# Exploring minibinder swaps against a Stenotrophomonas protein

The target is a cyclic nucleotide-binding domain-containing protein from Stenotrophomonas.

Target sequence: MKPSITYLHLLRHTPFFASLSTAQLRHAIDHSREWEVAAGTPLLGTATAEGRDDYWVLLDGGWELRYRGQVLRSGHADPGTWFSTTQLGPEPFELVTNAHSYVMQIPAQDMDAMLAQGFDFTARMDAGRALYQRLRDGTRPLTP

Starting binder sequence: SFYDQIQYPGPVRSAEELARKRLTPGEREEYLHLAEKKLRHVEEDFRAGKISEENYRSAKRTIEDIIAALRAKQ

Backbone model:
């Protein structure tokens, strides 16, 4: 690993951010929080109150969403590379890493502001929404 | 808890590692900006009771060392 890697470099190689300019990437970094986490780290669950509807983005590694008795596993290049509780119904859930991962938390209001300013997340967000719709419907297998 | 299981410095490793590196002015600015942001967030999270005192002191010391190393490169 190169010691000079910045978050700007990391985001440029994260598909969720692929359509953003350098200035937009810096804005996203300035309006988010990011962490390096071990495998098996619970990020968010039913008991979470503060920041419950924030957006989470998997920058590198892997995680799984457990919801309605189903398990959805995603890597940083998959449709499930981002998550928000706004995609779920009222049932219990848990989002947990399944590998050493880099994750970003974007407050809901900052995500809304970026969207209003024309930041283009459309392709990745639409793919994720379709995935989560299938999860809510329970009509598709969640394992590949 | 999540906050007690995480590392605040992220991909930027350590003050010693950064001190040995030759950085462009742009890279130095980006590292410094990120480190200052992380320091603010560590303080906020500790004040809010989200992280343990042990993790707070460890993260704060690491980030402050990084900031000092980056400022010394001017």
């Amino acid at each position: 690993m190169k010691p000079s890697i910045t978050y700007l470099h990391l985001l440029r190689h994260t598909p969720f951010f692929a359509s953003l300019s350098t200035a937009q990437l810096r804005h996203a970094i300035d309006h988010s929080r990011e962490w390096e986490v071990a495998a098996g780290t619970p990020l968010l669950g039913t008991a979470t109150a503060e920041g419950r509807d924030d957006y989470w983005v998997l920058l590198d590694g892997g995680w799984e969403l457990r919801y309605r008795g189903q398990v959805l596993r995603s890597g940083h290049a998959d449709p499930g590379t981002w998550f928000s509780t706004t995609q779920l119904g009222p049932e219990p859930f848990e989002l947990v890493t399944n590998a050493h991962s880099y994750v970003m938390q974007i407050p809901a209001q900052d995500m809304d502001a970026m969207l209003a300013q024309g930041f283009d997340f459309t392709a990745r967000m639409d793919a994720g929404r379709a995935l989560y719709q299938r999860l809510r419907d329970g009509t598709r297998p969640l394992t590949p | 808890s999540f906050y007690d299981q995480i590392q605040y410095p992220g991909p930027v490793r350590s003050a010693e590692e950064l001190a040995r590196k030759r950085l462009t002015p742009g890279e130095r600015e980006e590292y410094l900006h990120l480190a200052e942001k992380k320091l603010r967030h560590v303080e906020e999270d500790f004040r809010a009771g989200k992280i343990s005192e042990e993790n707070y002191r460890s993260a704060k010391r690491t980030i402050e060392d990084i900031i000092a190393a980056l400022r010394a490169k001017q």

All structures and outcomes described here are predicted by computer, and none has been measured at the bench.

## Trial 1: Asn55Lys

Asn55, in the binder's third helix, makes no lasting contact with the target. What happens when it becomes lysine?

Prediction: The design ranks better and becomes the parent sequence, the best so far and the basis for further swaps. Lys55 also stays clear of the target, and binder Lys38 stops resting against target Glu34. The contacts do not explain the gain.

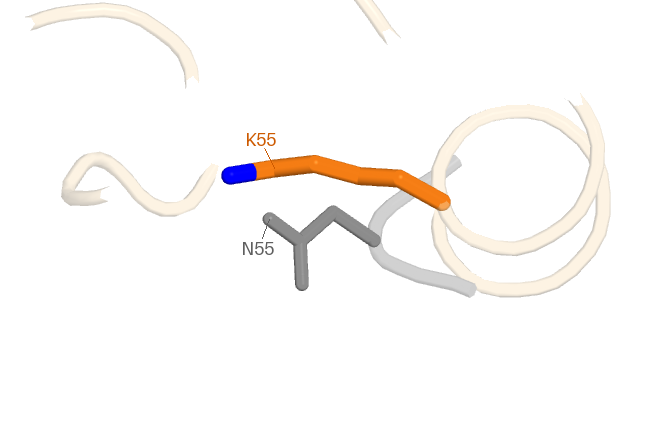
Asn55Lys, with the old side chain in gray and the new in orange; target residues, blue in these close-ups, are too distant to appear here. Here and below, any dashes link polar atoms that lie close in one sampled model; the text goes by what most predictions agree on, which may be fewer bonds.

## Trial 2: Glu27Ser and Lys37Glu

In the binder's second helix, Glu27 grazes target Ser4, while Lys37 hydrogen-bonds to the backbone of target Ile29 and Ser32 and forms a salt bridge with target Glu34. How do serine and glutamate fare in their places?

Prediction: The pair ranks far worse. The binder sits differently, and neither new residue holds on to the target. A negative charge at position 37 probably clashes with target Glu34 and the backbone oxygens, although the trial cannot separate the two swaps.

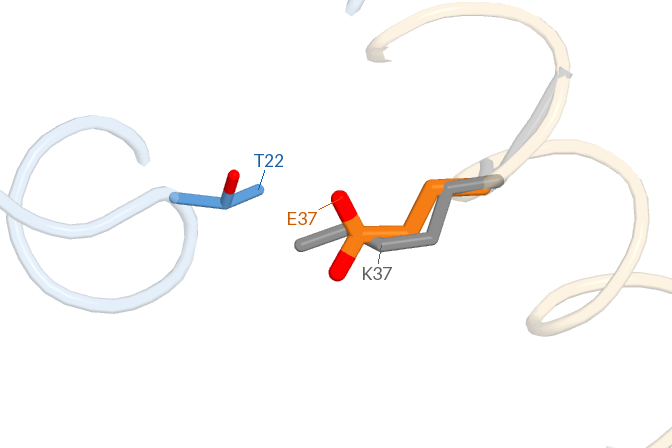
Lys37Glu with target Thr22, the old binder overlaid on the new pose.

## Trial 3: Gln5His

Gln5, in the binder's opening loop, lies against target Thr41. What does histidine do here?

Prediction: The swap is predicted to be advantageous and joins the parent sequence. His5 keeps the contact with target Thr41 and also reaches Pro42. Its flat ring may give the proline a better surface to rest on than a flexible glutamine does.

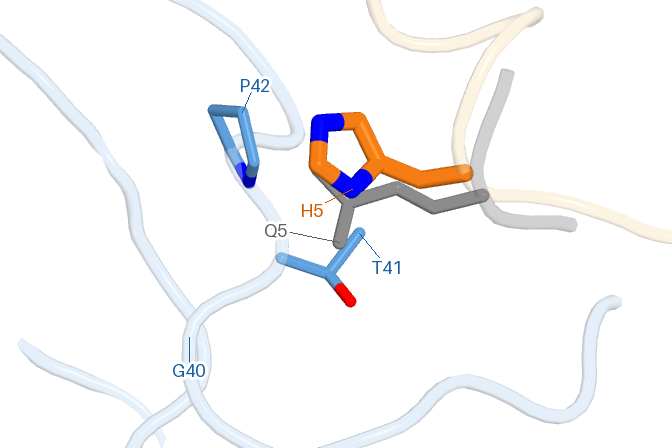
Gln5His beside target Gly40, Thr41 and Pro42.

## Trial 4: Phe2Leu

In the same loop, binder Phe2 nestles against target Trp35, Leu43 and Trp56. What if it becomes leucine?

Prediction: The binder is predicted to bind more weakly. Leu2 retains target Trp35 and adds a backbone hydrogen bond to target Pro42, but loses Leu43 and Trp56. Binder Lys38 gains a salt bridge to target Glu34. Leucine is hydrophobic too, but it seems too small to cover this patch as the aromatic ring does.

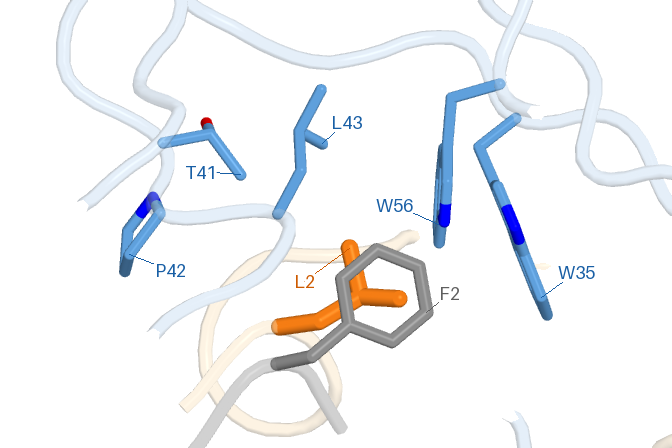
Phe2Leu among target Trp35, Thr41, Pro42, Leu43 and Trp56.

## Trial 5: Glu27Lys

Binder Glu27 now brushes target Ser4 and Thr6. What follows from reversing its charge?

Prediction: This design ranks worse. Lys27 finds no stable partner, and binder Tyr31 no longer leans on target Ile5. The reversal may unsettle how the second helix meets the target's N-terminal stretch.

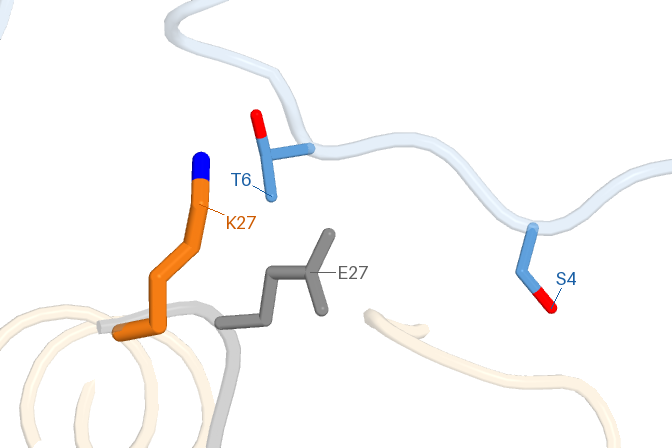
Glu27Lys near target Ser4 and Thr6.

## Trial 6: Leu23Val

Leu23, in the loop before the binder's second helix, only skims target Ser4. How does the smaller valine compare?

Prediction: The swap is predicted to be tolerated, ranking about level with the parent sequence, which is kept. Val23 has no lasting target contact. Binder Pro11 gains contact with target Ile5, while binder Glu30 loses its hydrogen bond to target Thr6, changes that may offset each other.

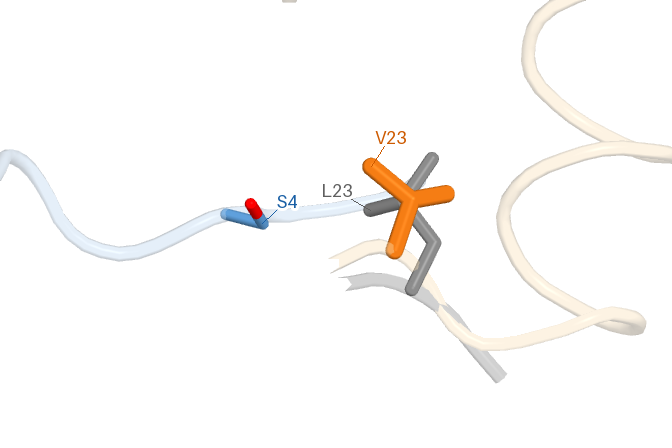
Leu23Val next to target Ser4.

## Trial 7: Ile6Asp

Ile6, in the binder's opening loop, rests on target Trp35. What is the effect of a charged aspartate there?

Prediction: The ranking is essentially unchanged, and the parent sequence keeps Ile6. Asp6 makes no persistent contact, and the binder adopts a different pose. The contacts leave it unclear why losing this hydrophobic packing costs so little.

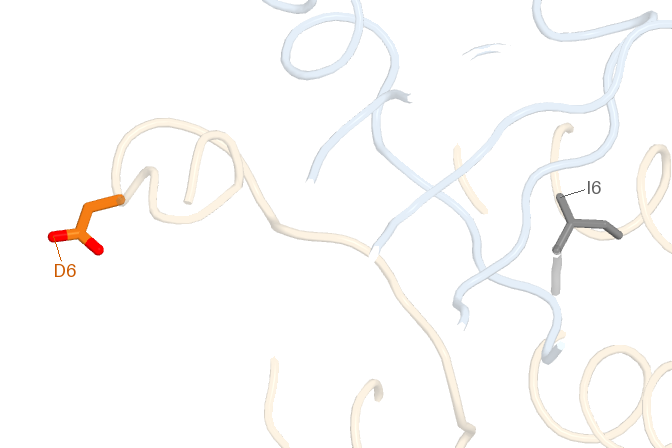
Ile6Asp, with the old binder overlaid on the new pose and no target residue near enough to draw.

## Trial 8: Leu23Asp

What if binder Leu23, with its glancing contact to target Ser4, becomes aspartate?

Prediction: The swap is predicted to be severely damaging. Asp23 does not engage the target, and binder Lys38 gains a salt bridge to target Glu34, neither of which explains the drop. Since valine is tolerated, the binder may need a nonpolar residue here to support its own fold.

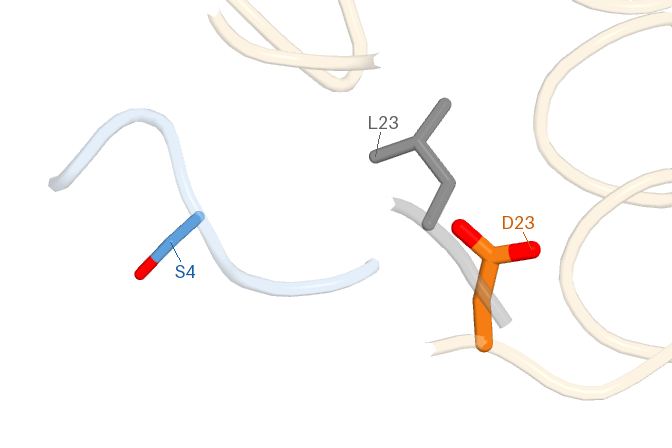
Leu23Asp next to target Ser4.

## Trial 9: Phe2Ser and Leu23Ile

Binder Phe2 covers target Trp35, Leu43 and Trp56, and binder Leu23 grazes target Ser4. What comes of serine at the first position and isoleucine at the second?

Prediction: Much weaker binding is predicted. Neither new residue keeps a target contact, and the pose shifts. Binder Tyr3 and Gln7 pick up target Trp35 and Glu36, respectively, but binder His5, Pro11 and Glu30 each lose an interaction. The missing aromatic ring is the likelier cause, though neither swap is tested alone.

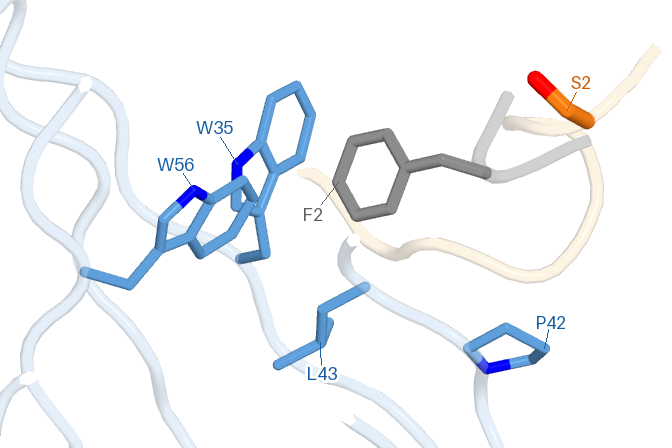
Phe2Ser with target Trp35, Pro42, Leu43 and Trp56.

## Trial 10: Arg22Tyr

Arg22, in the loop ahead of the binder's second helix, lies along target Met1. How does tyrosine fare?

Prediction: It ranks worse. Tyr22 makes no lasting target contact, though binder Lys38 gains a salt bridge to target Glu34. A rigid ring may be unable to follow the end of the target chain as the long, flexible arginine can.

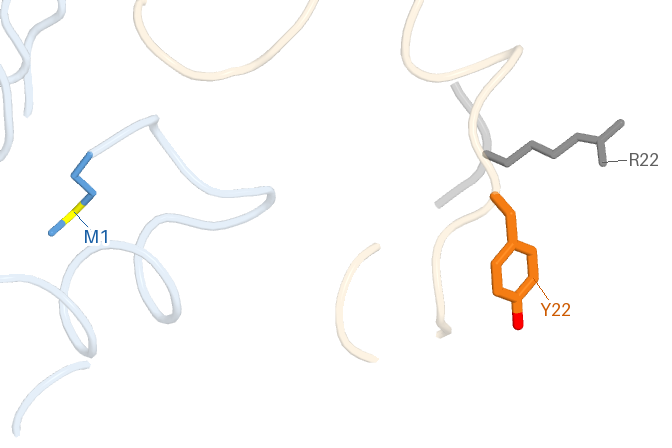
Arg22Tyr beside target Met1.

## Trial 11: Lys50Leu

Lys50, in the loop after the binder's second helix, forms a salt bridge with target Glu50. What happens with leucine instead?

Prediction: The design is expected to bind more weakly. Leu50 has no target partner, and a new salt bridge from binder Lys38 to target Glu34 does not make up the difference. The lost charge pair is the probable cause.

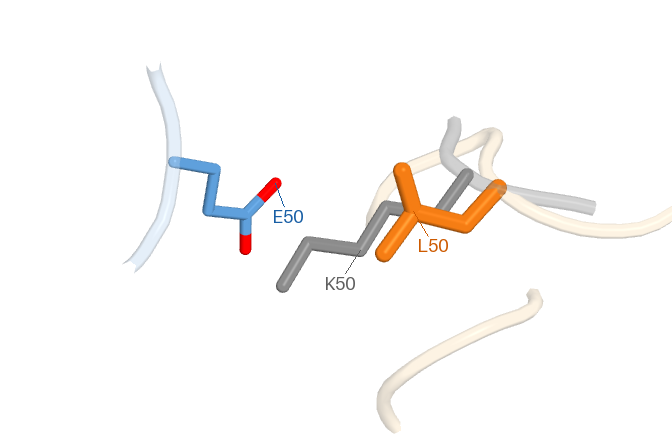
Binder Lys50Leu opposite target Glu50.

## Trial 12: Arg22Trp

What does tryptophan do in place of binder Arg22, which rests against target Met1?

Prediction: The swap is predicted to be damaging. Like tyrosine, Trp22 loses the contact with target Met1 and finds no other. Aromatic bulk appears to be a poor substitute for arginine's flexibility or charge.

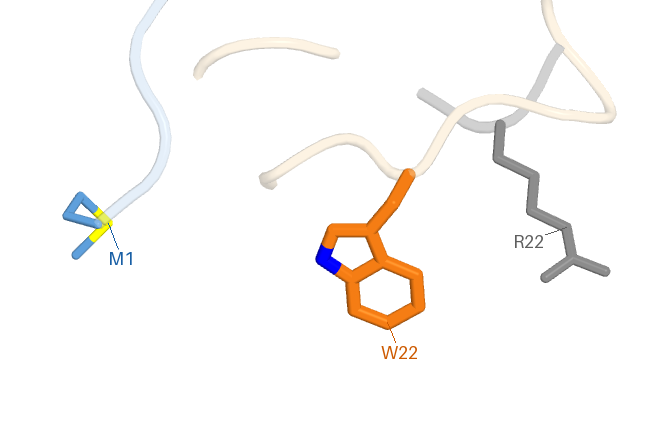
Arg22Trp beside target Met1.

## Trial 13: Asp45Glu

Asp45, late in the binder's second helix, forms a salt bridge with target Arg33. What if the side chain grows by one carbon?

Prediction: The design ranks far worse. Glu45 keeps the bridge, but binder Arg13 loses its own to target Glu36, and binder Tyr31 stops packing against target Ile5. Binder Pro11 and Lys38 gain contacts with target Glu34. Accommodating the longer acid may strain the fit elsewhere, even with the charge preserved.

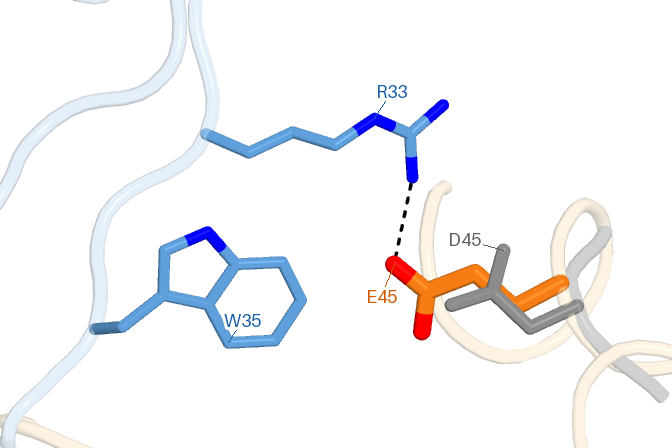
Asp45Glu with target Arg33 and Trp35.

## Trial 14: Arg22Ala and Glu27Asp

Binder Arg22 lies on target Met1, and binder Glu27 lightly touches target Ser4 and Thr6. What is the result of shortening both?

Prediction: Together they rank worse. Ala22 loses target Met1, and Asp27 brushes only Thr6. Binder Glu30 also loses its hydrogen bond to target Thr6, and binder Tyr31 its packing against target Ile5. Either swap could be loosening the hold on the target's N-terminal stretch.

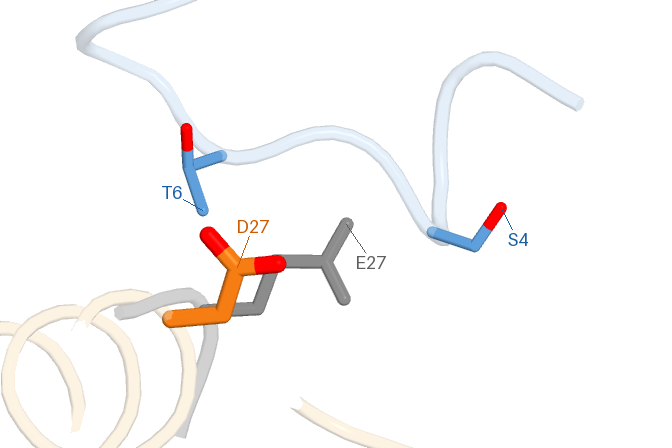
Glu27Asp near target Ser4 and Thr6.

## Trial 15: Glu30Lys and Glu44Asp

On the binder's second helix, Glu30 hydrogen-bonds to target Thr6 and rests against it and Leu8, while binder Glu44 pairs with target Arg33. How do lysine at 30 and aspartate at 44 compare?

Prediction: The combination is predicted to be highly damaging. The pose shifts, Lys30 moves to target Leu10, and Asp44 hardly reaches target Arg33. Binder Tyr31 lets go of target Ile5, and binder Lys50 ends up near the like-charged Arg33. Both the reversed charge and the shortened reach may contribute.

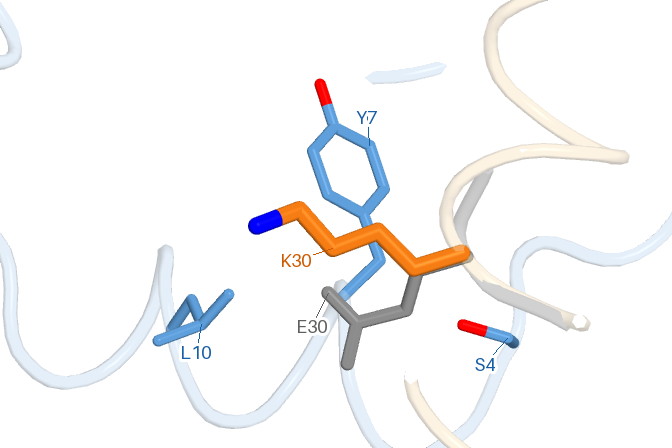
Glu30Lys with target Ser4, Tyr7 and Leu10, the old binder overlaid on the new pose.

## Trial 16: Phe2Tyr and Lys38His

Binder Phe2 sits against target Trp35, Leu43 and Trp56, and Lys38, in the binder's second helix, hydrogen-bonds to the backbone of target Glu34. What do tyrosine and histidine do in their places?

Prediction: This binder is predicted to bind far more weakly. Tyr2 keeps both tryptophans and hydrogen-bonds to target Gln105, but loses Leu43. His38 lies against target Glu34 and hydrogen-bonds to it. The hydroxyl may displace the ring, or lysine's charge may be missed; the trial cannot tell which.

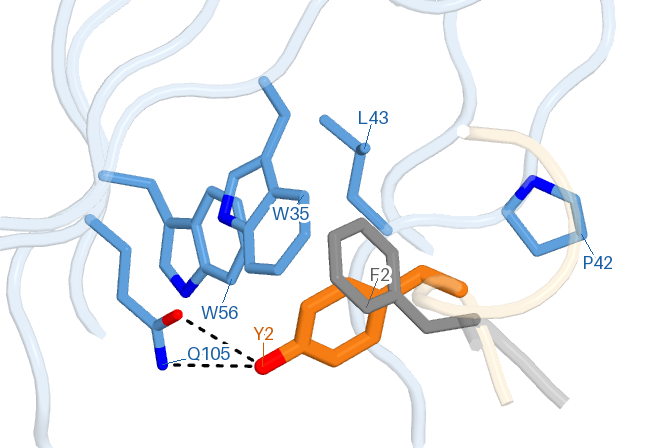
Phe2Tyr among target Trp35, Pro42, Leu43, Trp56 and Gln105.

## Trial 17: Phe2Val and Asp45Glu

What if valine replaces binder Phe2 on the target's Trp35, Leu43 and Trp56 patch, while glutamate replaces binder Asp45 opposite target Arg33?

Prediction: The design ranks far worse. No reliable pose emerges, so its contacts cannot be read. Asp45Glu is already very damaging alone in the predictions, and the small valine plausibly adds to the harm.

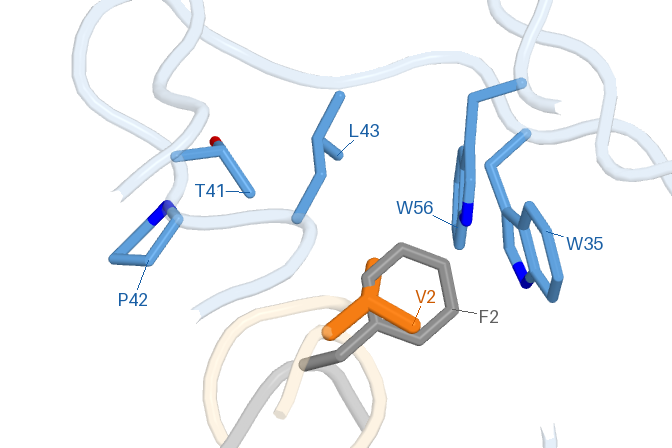
Phe2Val with target Trp35, Thr41, Pro42, Leu43 and Trp56.

## Trial 18: Gly10Val

Gly10, in the binder's opening loop, just grazes target Tyr7. What follows when it becomes valine?

Prediction: The swap ranks worse. Val10 still only grazes Tyr7, and the pose shifts. Binder Tyr3, Ile6 and Gln7 gain contacts along the target strand from Trp35 to Val37, while binder His5, Pro11 and Tyr31 lose interactions with target Pro42, Tyr7 and Ile5. The loop may depend on glycine's backbone freedom.

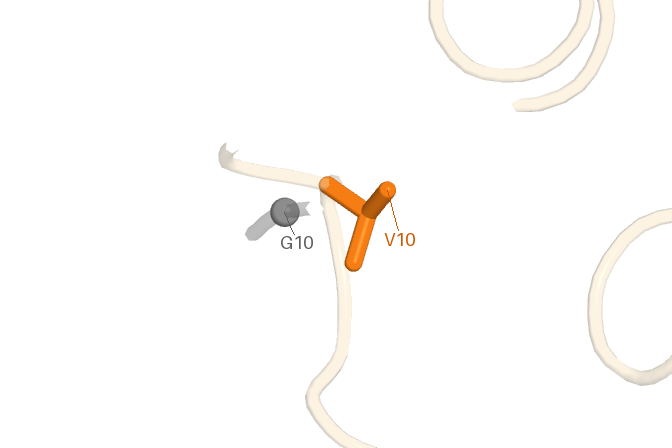
Gly10Val, with no target residue near enough to draw.

## Trial 19: Ile6Val and Lys21Met

In the binder's loops, Ile6 rests on target Trp35 and Lys21 skims target Ser4. How do valine and methionine fare there?

Prediction: The pair is predicted to bind more tightly and enters the parent sequence. Val6 touches both target Trp35 and Val37, while Met21 has no lasting contact. In a shifted pose, binder Tyr3 hydrogen-bonds to target Arg33 and leans on Trp35, and binder Pro11 trades target Tyr7 for Glu34. Binder Arg13 loses its salt bridge to target Glu36, and binder Lys38 its hydrogen bond to the target Glu34 backbone. The opening loop may fit the target strand better, but neither swap can be credited alone.

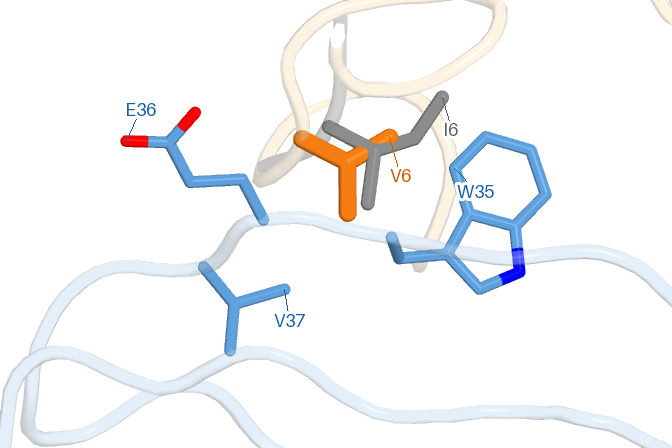
Ile6Val against target Trp35, Glu36 and Val37.

## The design with Gln5His, Ile6Val, Lys21Met and Asn55Lys

The best design carries these four swaps. It ranks far better than the start, and its interface is predicted with confidence.

Final binder sequence: SFYDHVQYPGPVRSAEELARMRLTPGEREEYLHLAEKKLRHVEEDFRAGKISEEKYRSAKRTIEDIIAALRAKQ

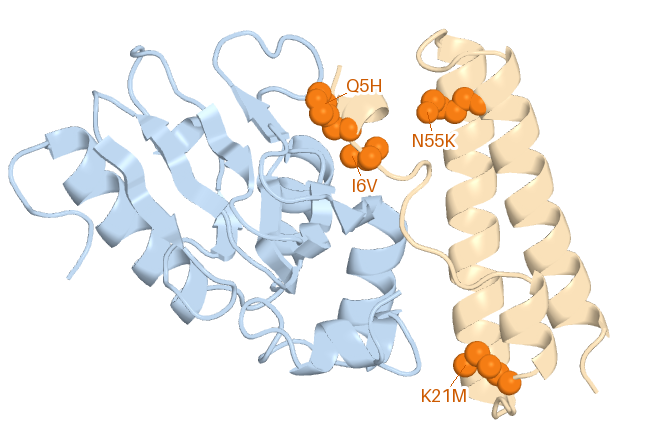
The final complex, with the target in pale blue, the binder in pale orange and the side chains that differ from the start as orange spheres.

## What does this target want from a binder?

The predictions favor an opening loop that covers the target's hydrophobic surface. Binder Phe2 spans target Trp35, Leu43 and Trp56, and binder His5 sets a ring against target Pro42. In the best design, binder Tyr3, Val6, Tyr8 and Pro11 also gather around target Trp35, although position 6 tolerates aspartate in another pose.

Along and just after the second helix, they favor complementary charges of suitable length. Binder Glu30 meets target Arg26, binder Lys37 and Lys38 meet target Glu34, binder Glu44 and Asp45 meet target Arg33, and binder Lys50 meets target Glu50. Binder Glu27, Tyr31 and Leu34 hold the target stretch from Ile5 to Tyr7.

Single swaps in the binder argue against leucine at 2, valine in place of Gly10, aromatic rings in place of Arg22, aspartate at the nonpolar position 23, lysine at 27, a longer acid at 45 and leucine in place of Lys50. Several of these positions scarcely touch the target, so the predictions also appear to favor preserving the residues that shape the binder itself.